# Design review: a nanobody against a Mesorhizobium DUF982 protein

The target was a DUF982 domain-containing protein from Mesorhizobium, and the binder a 117-residue nanobody. Nothing here was measured; every structure and outcome is a computed prediction.

Target sequence: MDKLQFTVPVRIKADPTAHVSEIYDVDDALTFLQNWETGRLGPVYQTAMSSCFAAKVNEVTAEQARNDFLNFAQVAGILAKDDAPSTVPEGENGLKPVPK

Starting design: QVQLQESGGGLVQPGGSLRLSCAASGSLSSLDIVGWYRQAPGKQRELVAAIFIVGGALYADSVKGRFTISRDNAKNTVYLQMNSLKPEDTAVYYCTAIDLKLSPVYWGQGTQVTVSS

Predicted structure:
């Protein structure tokens, strides 16, 4: 089992003009946090970085890292609404989410 | 490919100081996160401190105010300054680093720190 993968992705809209992005695992979360420029000194950002780093080195679970990243996304105001369109994994034109 | 080499461990009295060094074989600026973990006998590894290429550092609560992590890009080295050492700081200290550009996590071999009378 991939211990770094999130069971439920975190859905992000990084700016008002962006499509929704999905953060699937700890590596995606670290990459996002690495590129996040606002509020890096804030305790919620630093907690998310700490948890994701700890998960990467197998010191905490991916679930704990996801929870701290989710809290960061809430505080940063970048959580996407549930009905916002996905940007990549589901595709749009010609490919839509299809139940099995 | 990056190799990490720790140095600076040893035996020190309580209240003393040590500075650990972690030298990287490649450019330190290619490592997004560099940190220190420690493992005492019979315990799980725990985060001590980490420094981020984007700026900022974090510390375990047990070492805040006593330990300082820093980096010297010219020497490709990350330092852990450890002050006011206590017996509970006794552990093997490991340098670890992450390159988020599809590289695995890097680990050093460890350096022993012993705080005893």
């Amino acid at each position: 089992m991939d211990k770094l993968q999130f069971t439920v992705p975190v859905r992000i809209k990084a700016d008002p003009t962006a499509h929704v992005s999905e953060i699937y695992d700890v590596d995606d979360a670290l990459t996002f946090l690495q590129n996040w420029e606002t509020g890096r000194l804030g305790p919620v950002y630093q907690t998310a970085m700490s948890s994701c780093f700890a998960a990467k080195v197998n010191e905490v679970t991916a679930e704990q890292a996801r929870n701290d990243f989710l809290n960061f996304a809430q505080v940063a105001g970048i959580l996407a609404k549930d009905d916002a369109p996905s940007t990549v994994p589901e595709g749009e034109n010609g490919l839509k989410p299809v139940p099995k | 490919q990056v190799q990490l080499q720790e140095s600076g461990g040893g035996l020190v009295q309580p209240g003393g100081s040590l500075r650990l060094s972690c030298a990287a074989s490649g450019s330190l600026s290619s490592l997004d996160i560099v940190g220190w973990y420690r493992q005492a006998p019979g315990k799980q590894r725990e985060l001590v401190a980490a420094i981020f290429i984007v700026g900022g550092a974090l510390y375990a609560d047990s070492v805040k105010g006593r330990f300082t992590i820093s980096r010297d890009n010219a020497k490709n080295t990350v330092y852990l300054q450890m002050n006011s050492l206590k017996p509970e700081d006794t552990a093997v200290y490991y340098c670890t680093a992450i390159d988020l550009k599809l590289s695995p996590v890097y680990w050093g071999q460890g350096t022993q720190v012993t705080v005893s009378s």

Residues are numbered sequentially along each chain, not by an antibody scheme.

The starting design sat on a largely helical face of the target. The binder's Ile33, Tyr37, Leu47, Ala50, Thr96 and Ile98 surrounded target Phe53, while its Tyr37, Val105 and Trp107 covered target Val57. Nearby, binder Phe52 rested on target Met49, and binder Leu100 on target Leu30. Polar links included a hydrogen bond from binder Asp32 to target Gln34 and a salt bridge from binder Arg45 to target Glu59.

## Around target Phe53 and Gln34

Step 1 combined Gly35Ser, Phe52His, Ile53Leu and Ile98Ala. In this variant, predicted binding was weaker than in the starting design. Binder Phe52 had covered target Met49, and binder Ile98 had met target Phe53 and Lys56. Histidine and alanine would offer less hydrophobic surface, but the variant could not be placed reliably, and no single substitution could be blamed.

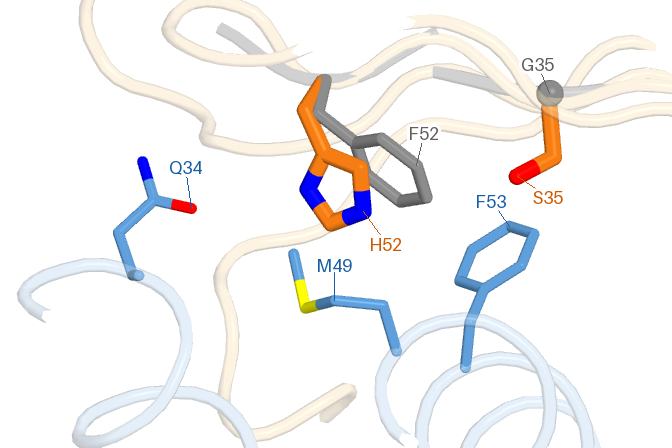
Phe52His and Gly35Ser, laid onto the earlier pose near target Gln34, Met49 and Phe53, with old side chains gray, new ones orange and target residues blue. Dashes in these pictures mark polar contacts in a single prediction; the description keeps to bonds found in a majority of the models.

In step 2, introducing Asp32Ser, Ile33Asn, Phe52Pro and Ile98Val lowered predicted affinity relative to the start. The original residues had reached target Gln34, Met49, Phe53 and Lys56; the new contacts were uncertain. A polar asparagine beside an aromatic ring, or a proline constraining CDR2, may have contributed.

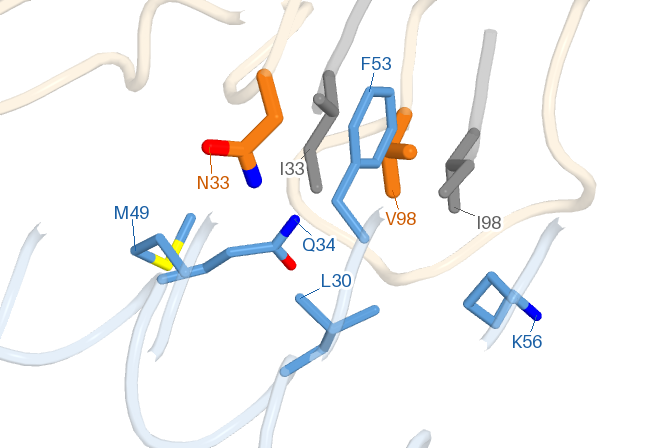
Ile33Asn and Ile98Val beside target Leu30, Gln34, Met49, Phe53 and Lys56.

Step 3 tried Ile53His; modelled binding held about steady. Both side chains only grazed target Gln34, which probably left their chemistry little to influence. The starting design was kept.

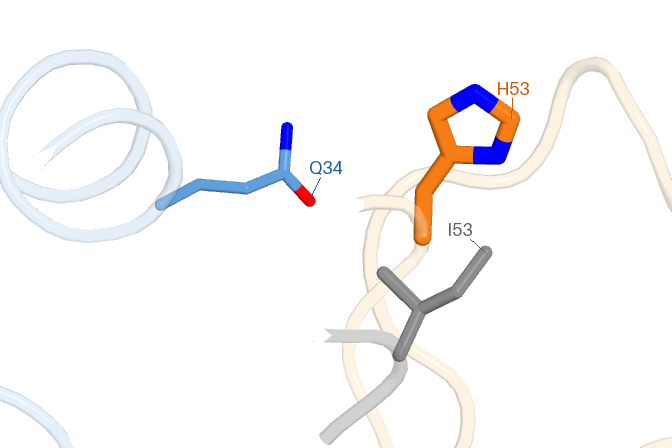
Ile53His beside target Gln34.

Step 4 made Gly35Ser alone, and this variant was predicted to bind more weakly than the start. The glycine had lightly touched target Phe53, and the serine variant had no dependable pose. Glycine has no side chain, so its value may have been the room it left for the ring.

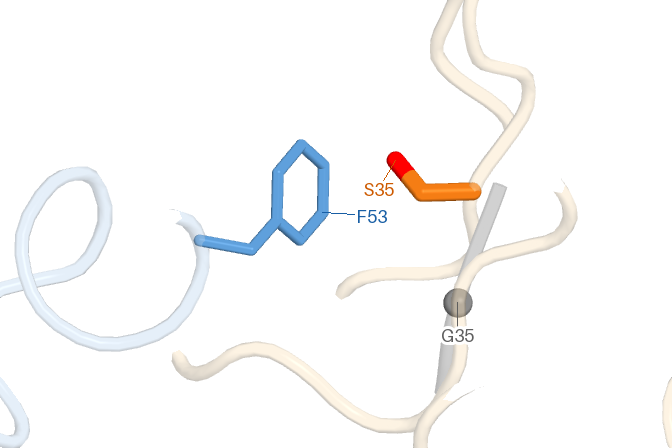
Gly35Ser beside target Phe53.

## CDR2 and target Met49

In step 5, introducing Ala50Ile raised predicted affinity, making this the best design so far. Alanine had contacted target Phe53; the longer isoleucine also reached target Met49, plausibly burying more hydrophobic surface. Elsewhere, binder Leu58 settled against target Tyr45, and binder Asp32 lost its hydrogen bond to target Gln34.

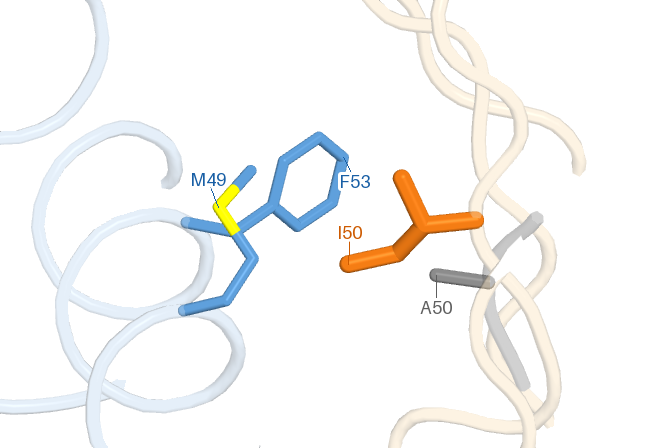
Ala50Ile with target Met49 and Phe53.

Step 6 tried Ile50Ala, Gly56Val, Asp99Arg and Ser103Asn; modelled binding rose, and all four were carried forward. The restored alanine gave up target Met49, but binder Val56 now lay against Met49 and Arg40 of the target, where glycine had made no lasting contact. Binder Arg99 only brushed target Lys56, and binder Asn103 lost the serine's hydrogen bonds to that lysine.

Other contacts changed too. Binder Lys101 and Leu102 gained backbone hydrogen bonds to target Asp27 and Lys56, respectively, and binder Leu58 traded target Tyr45 for Ser50. Binder Lys64 let go of target Gln46, and binder Val105 of target Lys56. The valine's added surface was a plausible contributor, but its effect was not isolated.

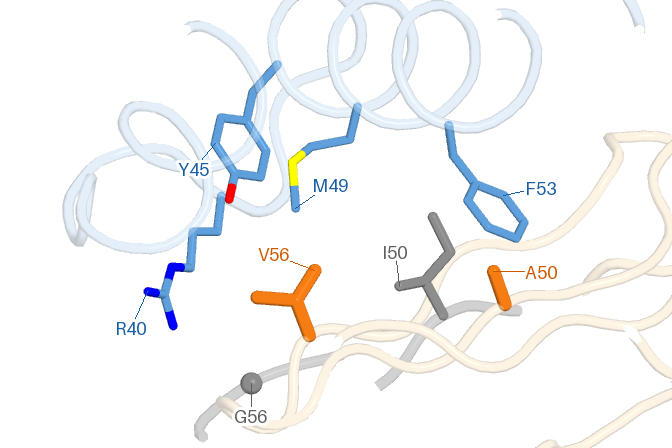
Ile50Ala and Gly56Val with target Arg40, Tyr45, Met49 and Phe53.

## The CDR loops across the target's helices

Step 7 combined Ile53Leu, Thr96Ser, Ile98Tyr and Leu100Arg. In this variant, predicted binding was far weaker than in the best design so far. Binder Thr96 and Ile98 had lined the pocket for target Phe53, and binder Leu100 had covered target Leu30. No trustworthy pose emerged, so crowding by tyrosine and a charge against a hydrophobic patch remained conjectures.

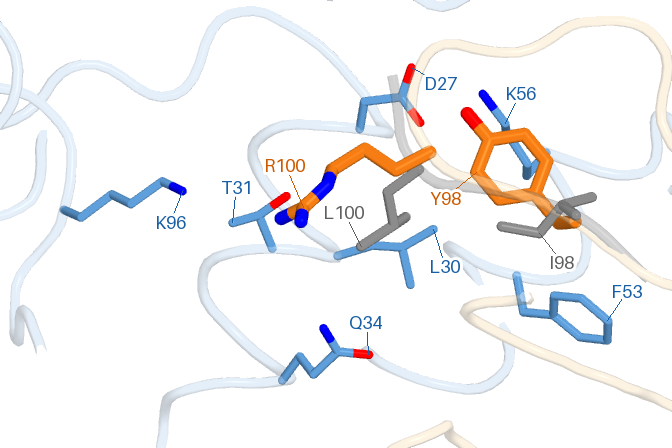
Ile98Tyr and Leu100Arg, laid onto the earlier pose, with target residues including Leu30, Phe53 and Lys56.

In step 8, introducing Phe52Tyr, Ile53Val, Ile98Pro and Lys101Arg sharply lowered predicted affinity. Yet binder Arg101 formed salt bridges with target Asp25 and Asp28, binder Tyr52 hydrogen-bonded to the backbone of target Met49, and binder Pro98 added target Val57 to the isoleucine's contacts. Against that, binder positions 33 and 52 both left target Leu30, and the backbone hydrogen bond to target Lys56 passed from binder Leu102 to Arg99. Proline may have strained CDR3, but the contacts did not readily explain so large a drop.

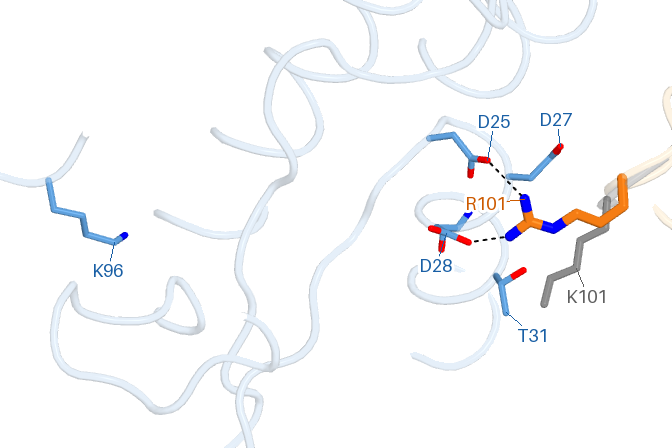
Lys101Arg with target Asp25, Asp27, Asp28, Thr31 and Lys96.

Step 9 tried Gly35Tyr, Ile53Gln, Leu102Arg and Val105Ser; modelled binding dropped steeply. Binder Tyr35 reached target Phe53 and Val57, but the binder shifted: its Tyr37 left target Val57 and Glu59, and its Ile33 left target Leu30. Binder Arg102 lost the backbone hydrogen bond to target Lys56, and binder Ser105 the contact with target Val57. As in step 4, a side chain at binder position 35 may have intruded on the pocket, though here it was one change among several.

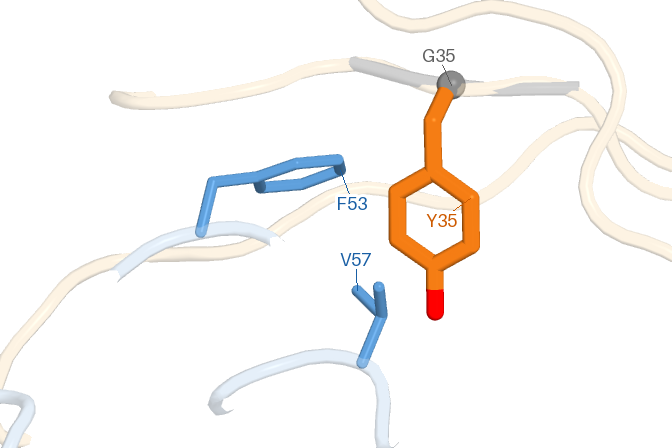
Gly35Tyr with target Phe53 and Val57, the old binder laid onto the new pose.

Step 10 combined Ile33Met, Phe52Met, Val54Lys and Leu100His. This variant was predicted to bind far more weakly than the step 6 design. Binder positions 33, 52 and 100 all lost target Leu30, and the backbone hydrogen bonds from binder Lys101 and Leu102 disappeared. Binder Lys54 hydrogen-bonded to target Asn35 but sat near the similarly charged target Arg40. Both the uncovered leucine and the repulsion could have hurt.

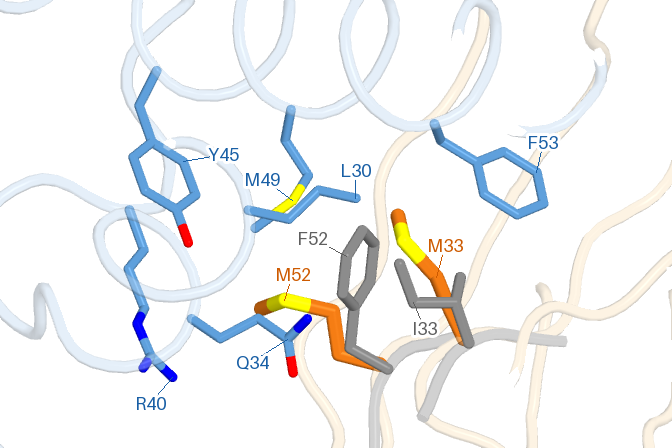
Phe52Met and Ile33Met with target residues including Leu30, Gln34, Met49 and Phe53.

## The CDR2 rim near target Gln34 and Gln46

In step 11, introducing Val54Asn left predicted affinity about the same. Valine had leaned on target Gln34; asparagine hydrogen-bonded to its backbone and touched target Arg40. Binder Val56 gained target Tyr45, while binder Arg45 lost its packing against target Glu59. The new hydrogen bond may merely have replaced one with water.

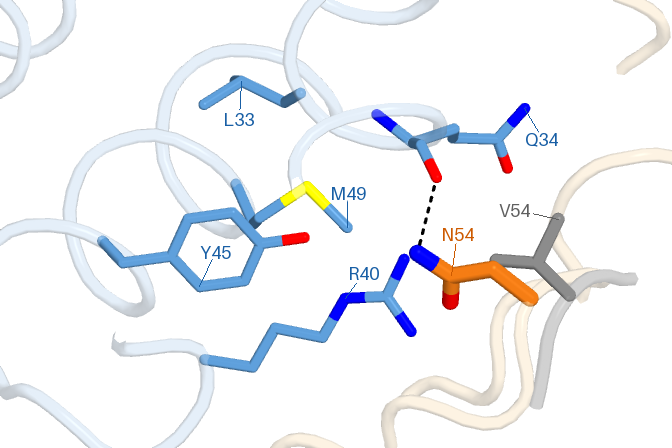
Val54Asn with target Leu33, Gln34, Arg40, Tyr45 and Met49.

Step 12 tried Ala57His; computed binding stayed roughly level. Both residues merely skimmed target Gln46, suggesting that the larger ring found space without finding a partner.

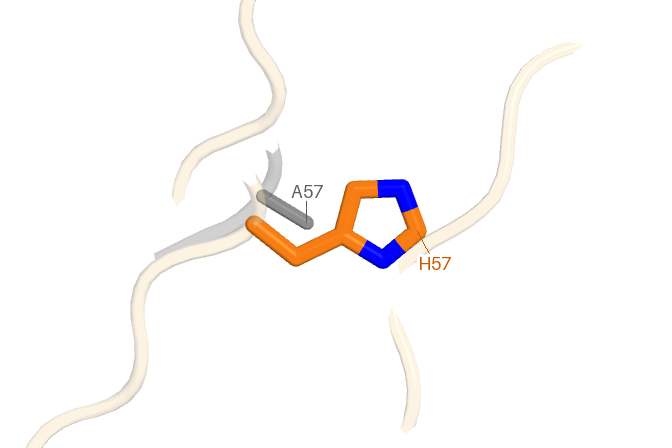
Ala57His, with no target residue close enough to be drawn.

In step 13, the Val54Ser variant was predicted to bind about as strongly as the best design so far, still that of step 6. Serine kept the contact with target Gln34, so this position apparently did not require a hydrophobic side chain.

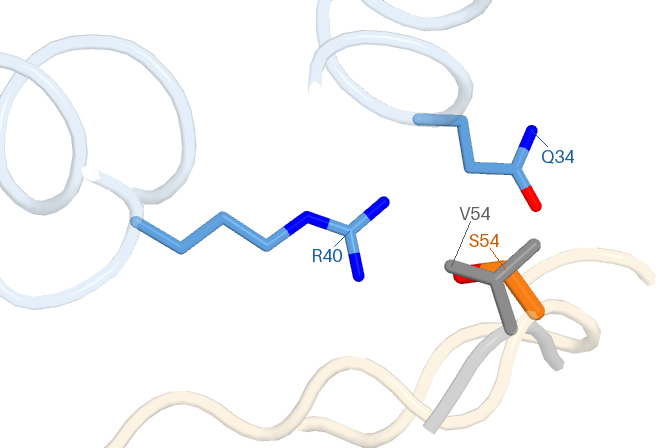
Val54Ser with target Gln34 and Arg40.

## CDR3 and CDR2, from pocket to rim

In step 14, introducing Val56Gln, Leu100Val, Leu102Gly and Val105Arg greatly lowered predicted affinity. The replaced residues had engaged target Arg40, Met49, Leu30, Lys56 and Val57, and the variant's placement was uncertain. Each substitution shrank a hydrophobic side chain or made it polar, and glycine may also have loosened CDR3.

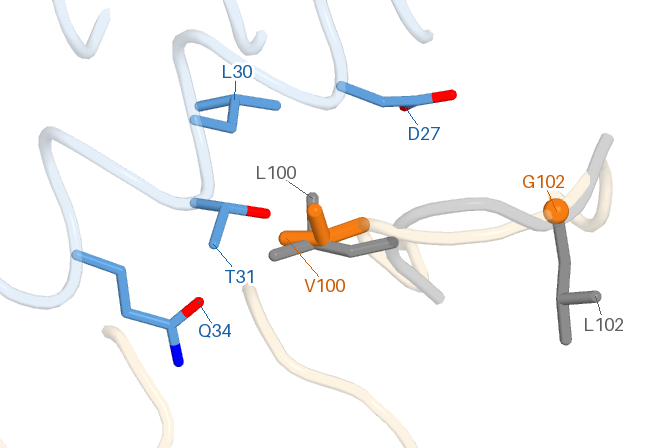
Leu100Val and Leu102Gly with target Asp27, Leu30, Thr31 and Gln34.

Step 15 tried Thr96Tyr; modelled binding fell sharply. Threonine had sat directly against target Phe53. With no reliable pose to inspect, the likeliest inference was that tyrosine occupied space the target's ring needed.

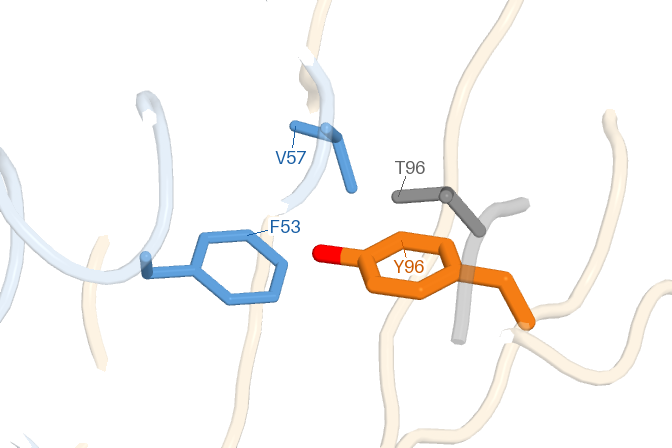
Thr96Tyr with target Phe53 and Val57.

In step 16, the Ile98Val variant was predicted to bind more strongly than the step 6 design and became the best design so far. Valine kept the contact with target Lys56 but no longer reached target Phe53. A lost contact did not itself explain the gain, though removing one carbon may have eased crowding. The same substitution had been part of the weaker step 2 variant, so a group's outcome need not apply to each member.

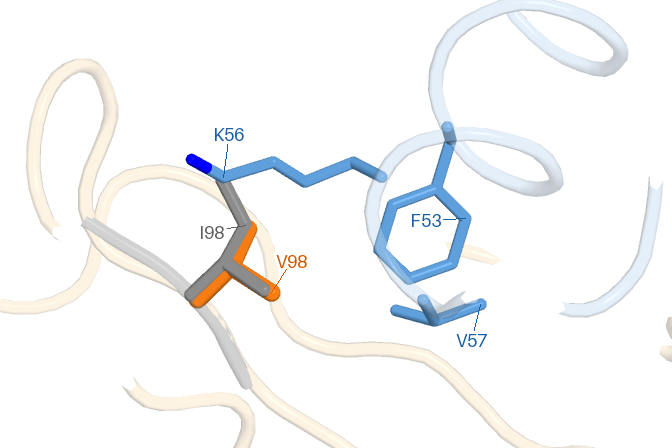
Ile98Val with target Phe53, Lys56 and Val57.

In step 17, introducing Val54Asn into this new background kept predicted affinity about level, and it was not retained. Asparagine preserved the contact with target Gln34 and added a hydrogen bond to its backbone. Binder Phe52 traded target Leu30 for Gln34, binder Val56 and Lys101 gained packing against target Tyr45 and Asp27, respectively, and binder Arg45 lost packing against target Glu59. These changes may have cancelled out.

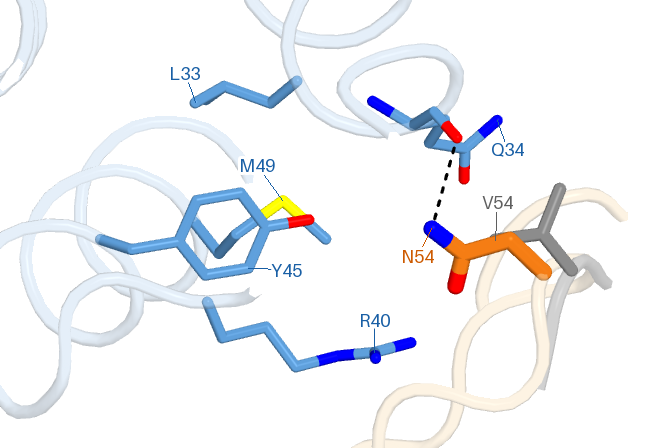
Val54Asn among target Leu33, Gln34, Arg40, Tyr45 and Met49.

## The interface as a whole

The overall best design came from step 16 and was predicted to bind far better than the start. It carried Gly56Val, Ile98Val, Asp99Arg and Ser103Asn.

Final design: QVQLQESGGGLVQPGGSLRLSCAASGSLSSLDIVGWYRQAPGKQRELVAAIFIVGVALYADSVKGRFTISRDNAKNTVYLQMNSLKPEDTAVYYCTAVRLKLNPVYWGQGTQVTVSS

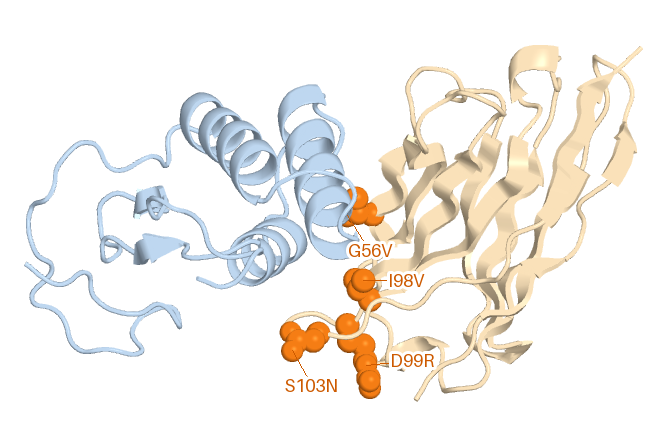
The final complex, with the target pale blue, the binder pale orange and side chains that differ from the start as orange spheres.

The predictions favored a mostly hydrophobic, uncrowded pocket for target Phe53, formed by binder Ile33, Leu47, Ala50 and Thr96, with Gly35 and the compact Val98 alongside. Extra size helped at binder position 50 in the starting background, whereas serine at 35 and tyrosine at 96 each hurt on their own.

Around that pocket, they favored aliphatic or aromatic cover: binder Ile33, Phe52 and Leu100 over target Leu30; binder Phe52, Val56 and Leu58 over target Met49; and binder Tyr37, Val105 and Trp107 over target Val57. The best design also paired binder Arg45 with target Glu59 and binder Lys101 with target Asp28, and held CDR3 backbone hydrogen bonds to target Asp27 and Lys56.

Binder positions 53, 54 and 57 tolerated the single substitutions tried, without clear gain. On the less certain evidence of combined substitutions, the predictions disfavored proline at binder positions 52 and 98, positive charge beside target Arg40, and polar replacements for the hydrophobic cover.